Side-chain swaps in a minibinder against a Lactobacillales ATPase

The site on this Lactobacillales ATPase posed a problem of mixed chemistry: a binder had to cover a long hydrophobic strip on the target's helices while accommodating the charged and polar side chains along its borders.

Target sequence, possibly one domain of the protein: MKEEQITADYQRKRRELEEDEDILKNTQRKGEQLIQETLSDIYRIVQQSAVDSEPFDRAKQSIMQVENDYHEELSRAKKQLYQQQEELEQDYRNALQKTNKE

Starting binder, 75 residues: SAAEIFAEIRGLVGAPDSPETRQKIKELLEQVFSDFDVSDPVIQAIIEPLVDAYMKLLKLVRKALKLMGIPVPPQ

All structures, and every verdict on whether a swap helped, hurt or left binding alone, came from computation rather than measurement. Each mutant was built from and compared with the current lead, initially the starting binder.

A64L, in the binder's third helix, weakened the modelled interaction. Alanine lay against target T27, and leucine reached L24 as well. The extra contact did not explain the loss, though the larger side chain may have been hard to accommodate.

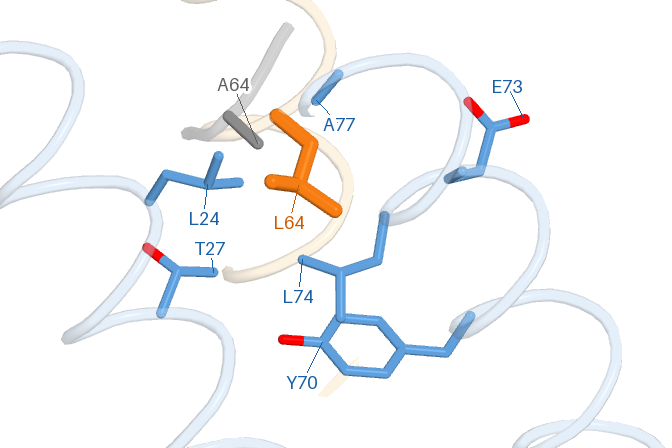
A64L near target L24, T27 and Y70, with the old binder laid onto the new pose, the old side chain gray, the new one orange and target residues blue. In every panel, a dashed line is a polar contact in that particular model; only those that persist from model to model count as bonds in the text.

With L60V, predicted binding got weaker. This third-helix leucine rested on target K30, whereas valine touched T27 instead. Its shorter reach, or the lower helix propensity of a beta-branched residue, may have been the cost.

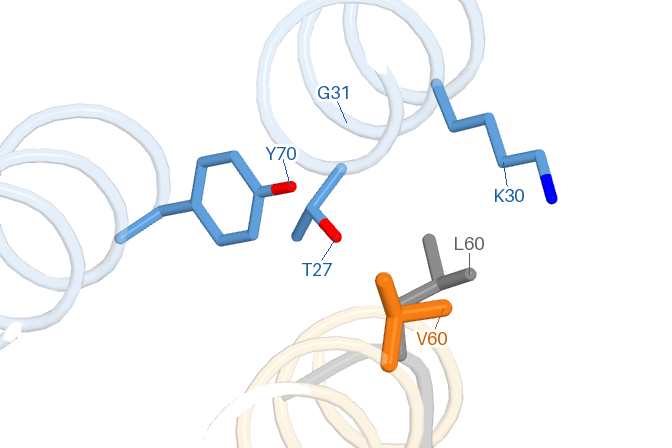
L60V beside target T27, K30, G31 and Y70.

A53L made the modelled interaction much stronger and became the current lead. Midway along the third helix, alanine had reached only target T38. Leucine added L34, I35 and V66, although binder L57 lost its contact with L34. The larger side chain probably filled a hydrophobic gap between the target helices, shielding their nonpolar surface from water.

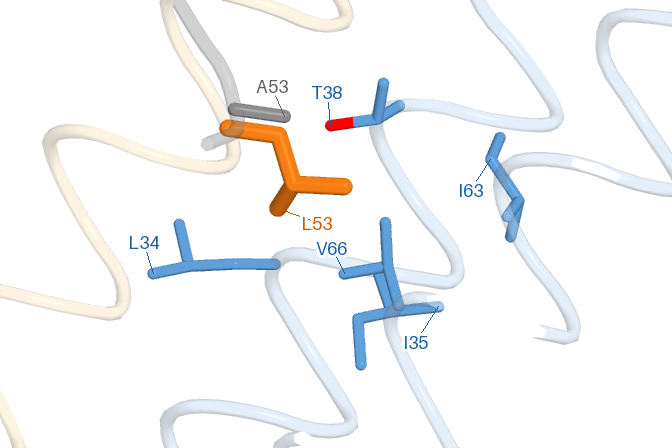
A53L among target L34, I35, T38, I63 and V66.

F36Y, in the loop before the binder's third helix, gave a weaker computed interaction. Both rings lay against target E54, P55 and R58, and the tyrosine hydroxyl added a hydrogen bond to the E54 backbone. These contacts offered no clear reason for the decline.

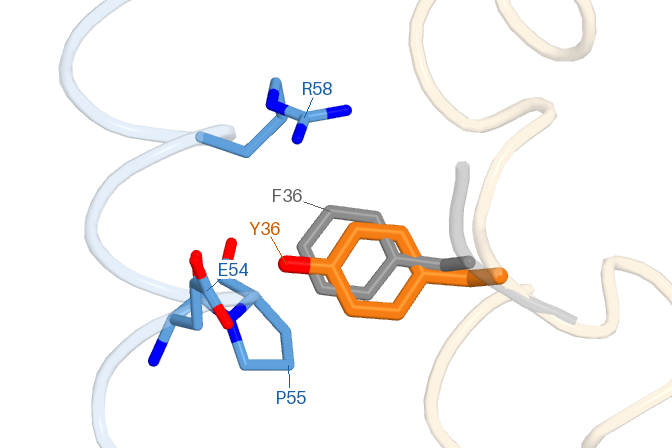
F36Y against target E54, P55 and R58.

M68V strengthened the predicted interaction and was carried forward with A53L. At the end of the third helix, methionine had touched target D20, I23 and L24. Valine instead met A77 and Q80 on the other target helix, with a backbone hydrogen bond to Q84. Binder L60 gained target T27 and Y70, and binder L67 gained D20, while binder A64 left T27. A shorter residue may have let this end of the helix settle differently.

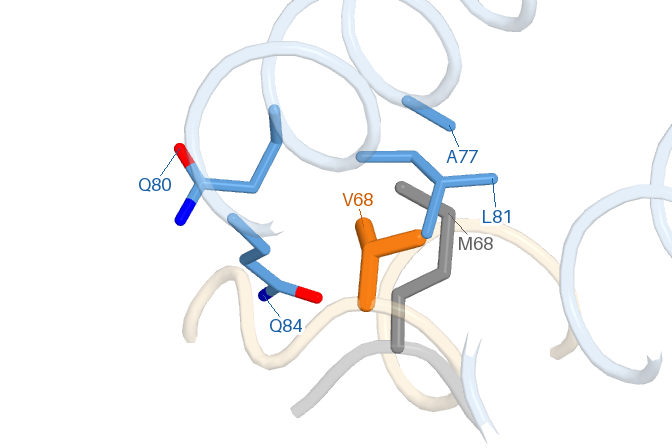
M68V near target A77, Q80, L81 and Q84, with the old binder superimposed on the new pose.

After Y54I, the modelled interaction was stronger, and the swap joined the current lead. This third-helix tyrosine had touched target V66 and hydrogen-bonded to D69, and isoleucine kept only V66. Binder F6 gained V66, while binder L53 lost it and binder R10 lost a salt bridge to target E73. The contacts alone did not explain the gain, but a compact nonpolar residue may have fitted more easily than the ring.

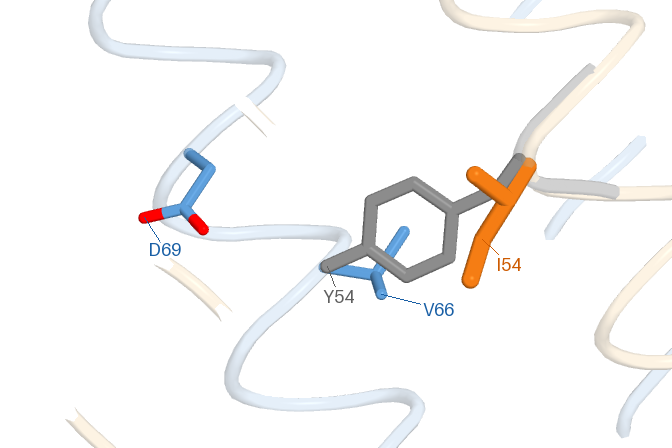
Y54I beside target V66 and D69.

D35Q left predicted binding about the same. In the binder's loop, a salt bridge to target R58 became a hydrogen bond, suggesting that a neutral polar partner could serve that arginine too. The current lead kept aspartate.

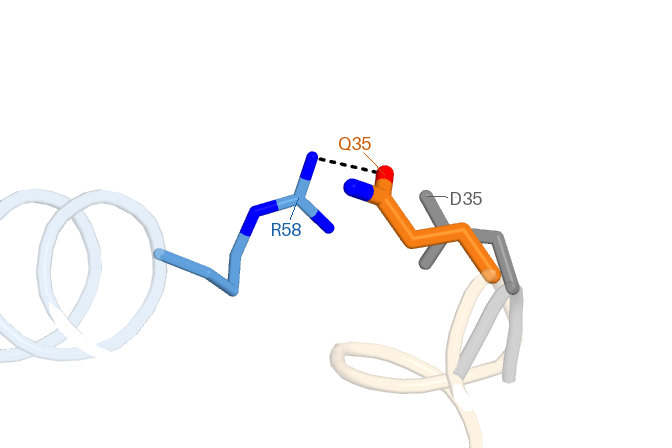
D35Q next to target R58.

I54V made no real difference to the computed interaction. Isoleucine sat against target V66, which valine only grazed. Close packing here apparently mattered little, consistent with the earlier gain having come from removing tyrosine. Isoleucine stayed.

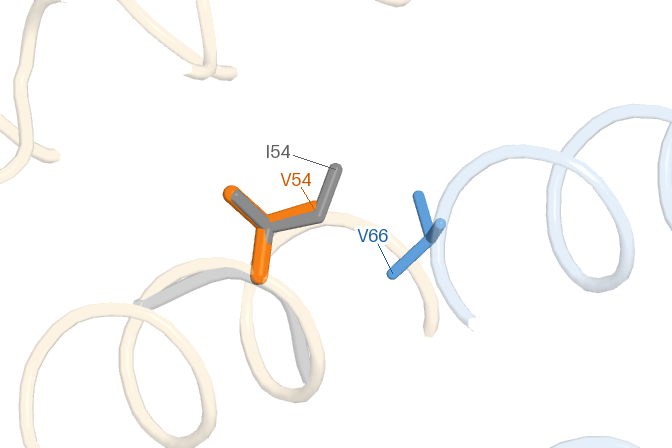
I54V facing target V66.

With R10K, in the binder's first helix, the modelled interaction held steady. Arginine had paired with target D69, while lysine formed salt bridges to E72 and E73. This acidic patch seemed to offer a positive charge alternative partners, and arginine was retained.

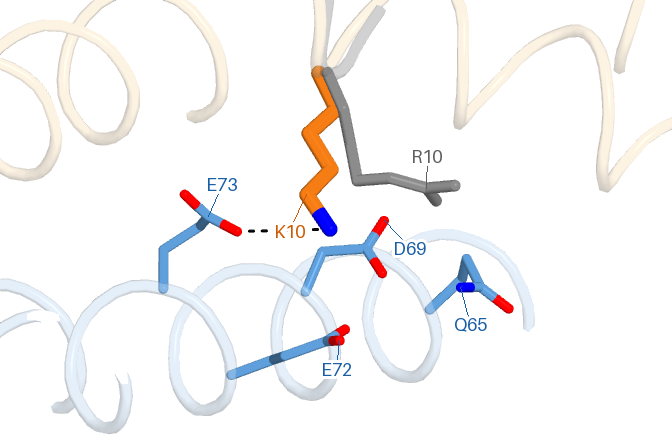
R10K near target Q65, D69, E72 and E73.

F36M was neutral for predicted binding and was not adopted. Methionine covered target E54, P55 and R58 as phenylalanine had, although binder D35 now lay near the like-charged E54. A flexible hydrophobic chain could apparently stand in for the ring.

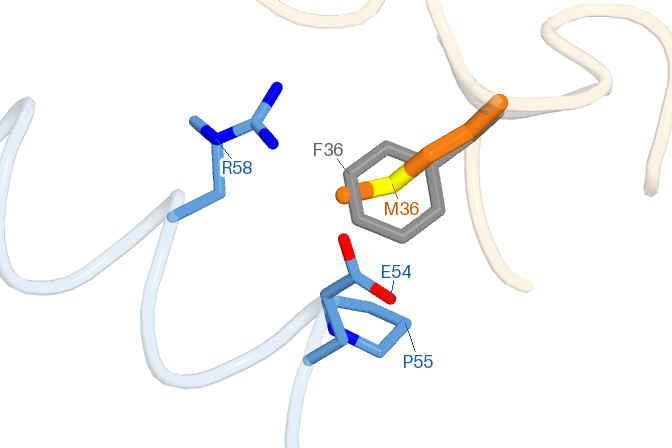
F36M against target E54, P55 and R58.

V68S preserved the strength of the modelled interaction. Serine kept target A77 and Q80 and the backbone hydrogen bond to Q84, and also touched L81. Since a small polar residue did as well, valine's advantage over methionine probably owed more to size than to hydrophobicity. Valine remained.

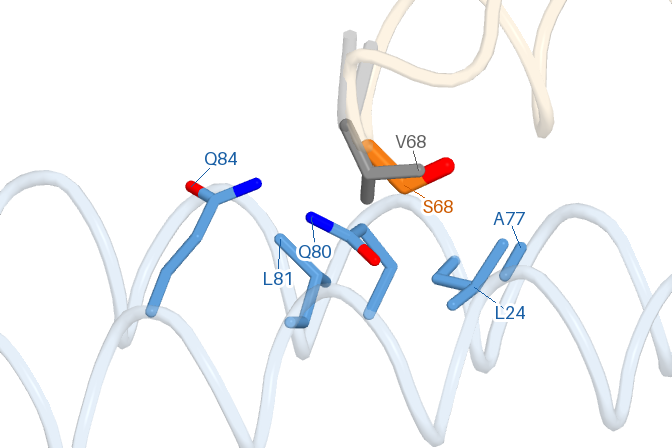
V68S among target L24, A77, Q80, L81 and Q84.

L60E came out level with the current lead in computed binding and was set aside. Leucine had touched target T27, K30 and Y70, while glutamate kept only K30, adding a salt bridge to it. Nearby contacts shifted too, with binder A64 regaining target T27 and binder L67 losing D20 and L24. The charge pair may have offset lost packing, a compensation unavailable to valine earlier.

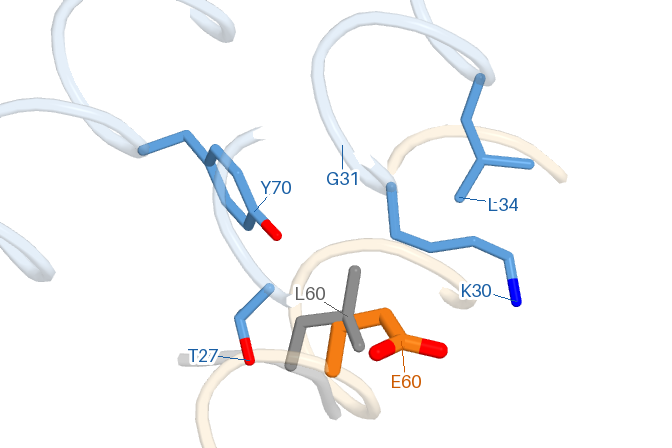
L60E beside target T27, K30, L34 and Y70.

F36Y, now on the A53L/Y54I/M68V background, left the predicted interaction essentially unchanged. Tyrosine again kept phenylalanine's contacts with target E54, P55 and R58 and hydrogen-bonded to the E54 backbone. That bond brought no benefit in either background, perhaps because it merely replaced bonds to water. Phenylalanine stayed.

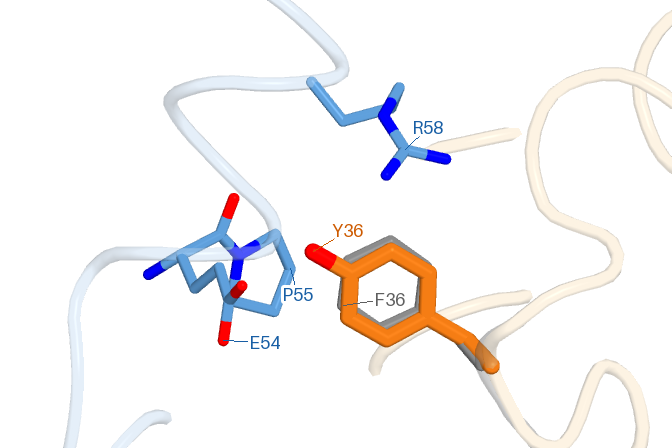
F36Y with target E54, P55 and R58 around it.

K63Y neither strengthened nor weakened the modelled interaction appreciably, so lysine was kept. From the third helix, lysine had only brushed target I23 and T27. Tyrosine settled onto I23, and distant binder R10 gained contacts with target E72 and E73. Position 63 may have been too peripheral for the ring to matter.

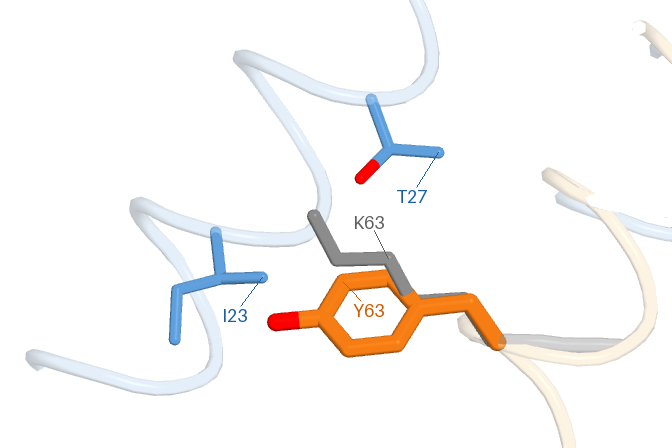
K63Y near target I23 and T27.

Computed binding was much the same after A45E, which was not carried forward. Early in the third helix, both alanine and glutamate lay against target I45. Glutamate could presumably offer its methylene groups while leaving its charge in water.

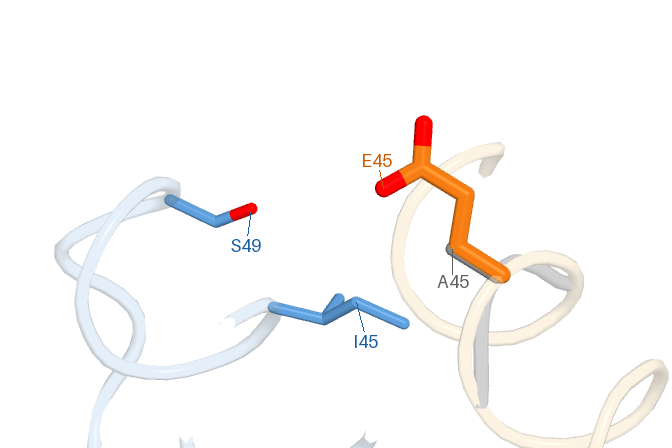
A45E beside target I45 and S49.

L67V had little effect on the predicted interaction, and leucine remained. Near the end of the third helix, valine kept target D20 and I23 but lost L24, while binder V68 picked up L81. This end seemed able to absorb modest repacking.

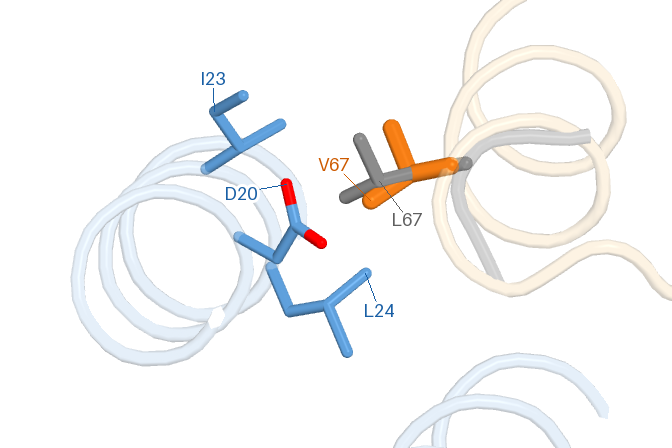
L67V next to target D20, I23 and L24.

V42H left modelled binding where it was and was not kept. At the start of the third helix, valine touched target S49, and histidine added V51. Extra contact at this edge apparently contributed little.

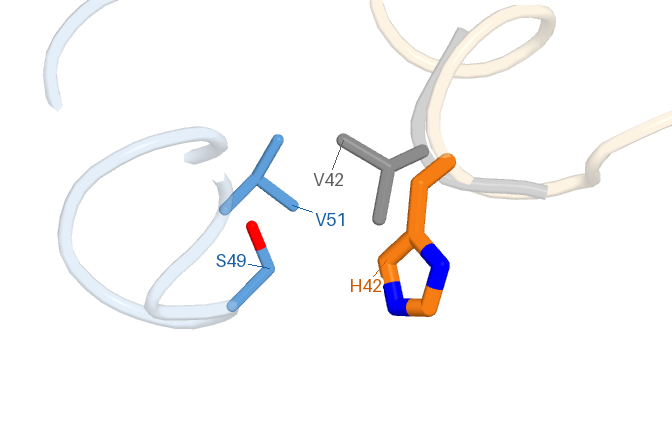
V42H near target S49 and V51.

The best design overall was A53L/Y54I/M68V, with a confidently modelled interface and a predicted interaction far stronger than that of the starting binder.

Final sequence: SAAEIFAEIRGLVGAPDSPETRQKIKELLEQVFSDFDVSDPVIQAIIEPLVDLIMKLLKLVRKALKLVGIPVPPQ

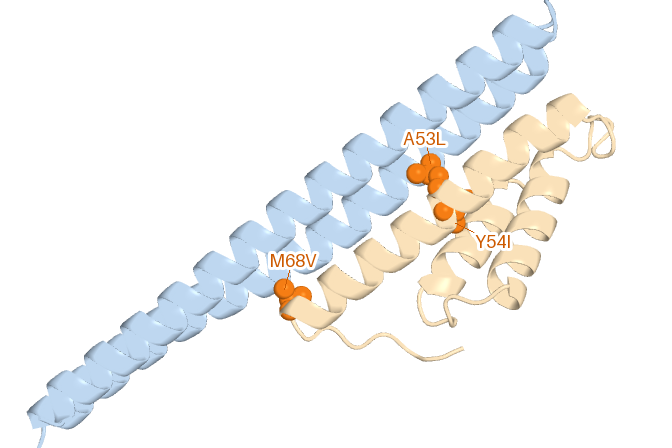
The final complex, with the target pale blue, the binder pale orange and the side chains of A53L/Y54I/M68V as orange spheres.

The predictions favored a binder helix that laid nonpolar side chains along the target's hydrophobic strip. Binder I46, L50, L53 and L57 covered target residues including I35, I42, I63 and Y70. Of these binder positions only 53 was varied, and leucine there gave the largest gain. Position 54 did better with isoleucine or valine than with tyrosine, and position 68 with a short residue, valine or serine, facing target A77 and Q80.

Around that core, the models accepted arginine or lysine at binder position 10 for the acidic patch, aspartate or glutamine at 35 for target R58, phenylalanine or methionine at 36, and leucine or glutamate at 60 beside target K30. The swaps at 42, 45, 63 and 67 offered no advantage. The predictions argued against leucine in place of alanine at 64, valine at 60, and tyrosine at 36, which was at best neutral.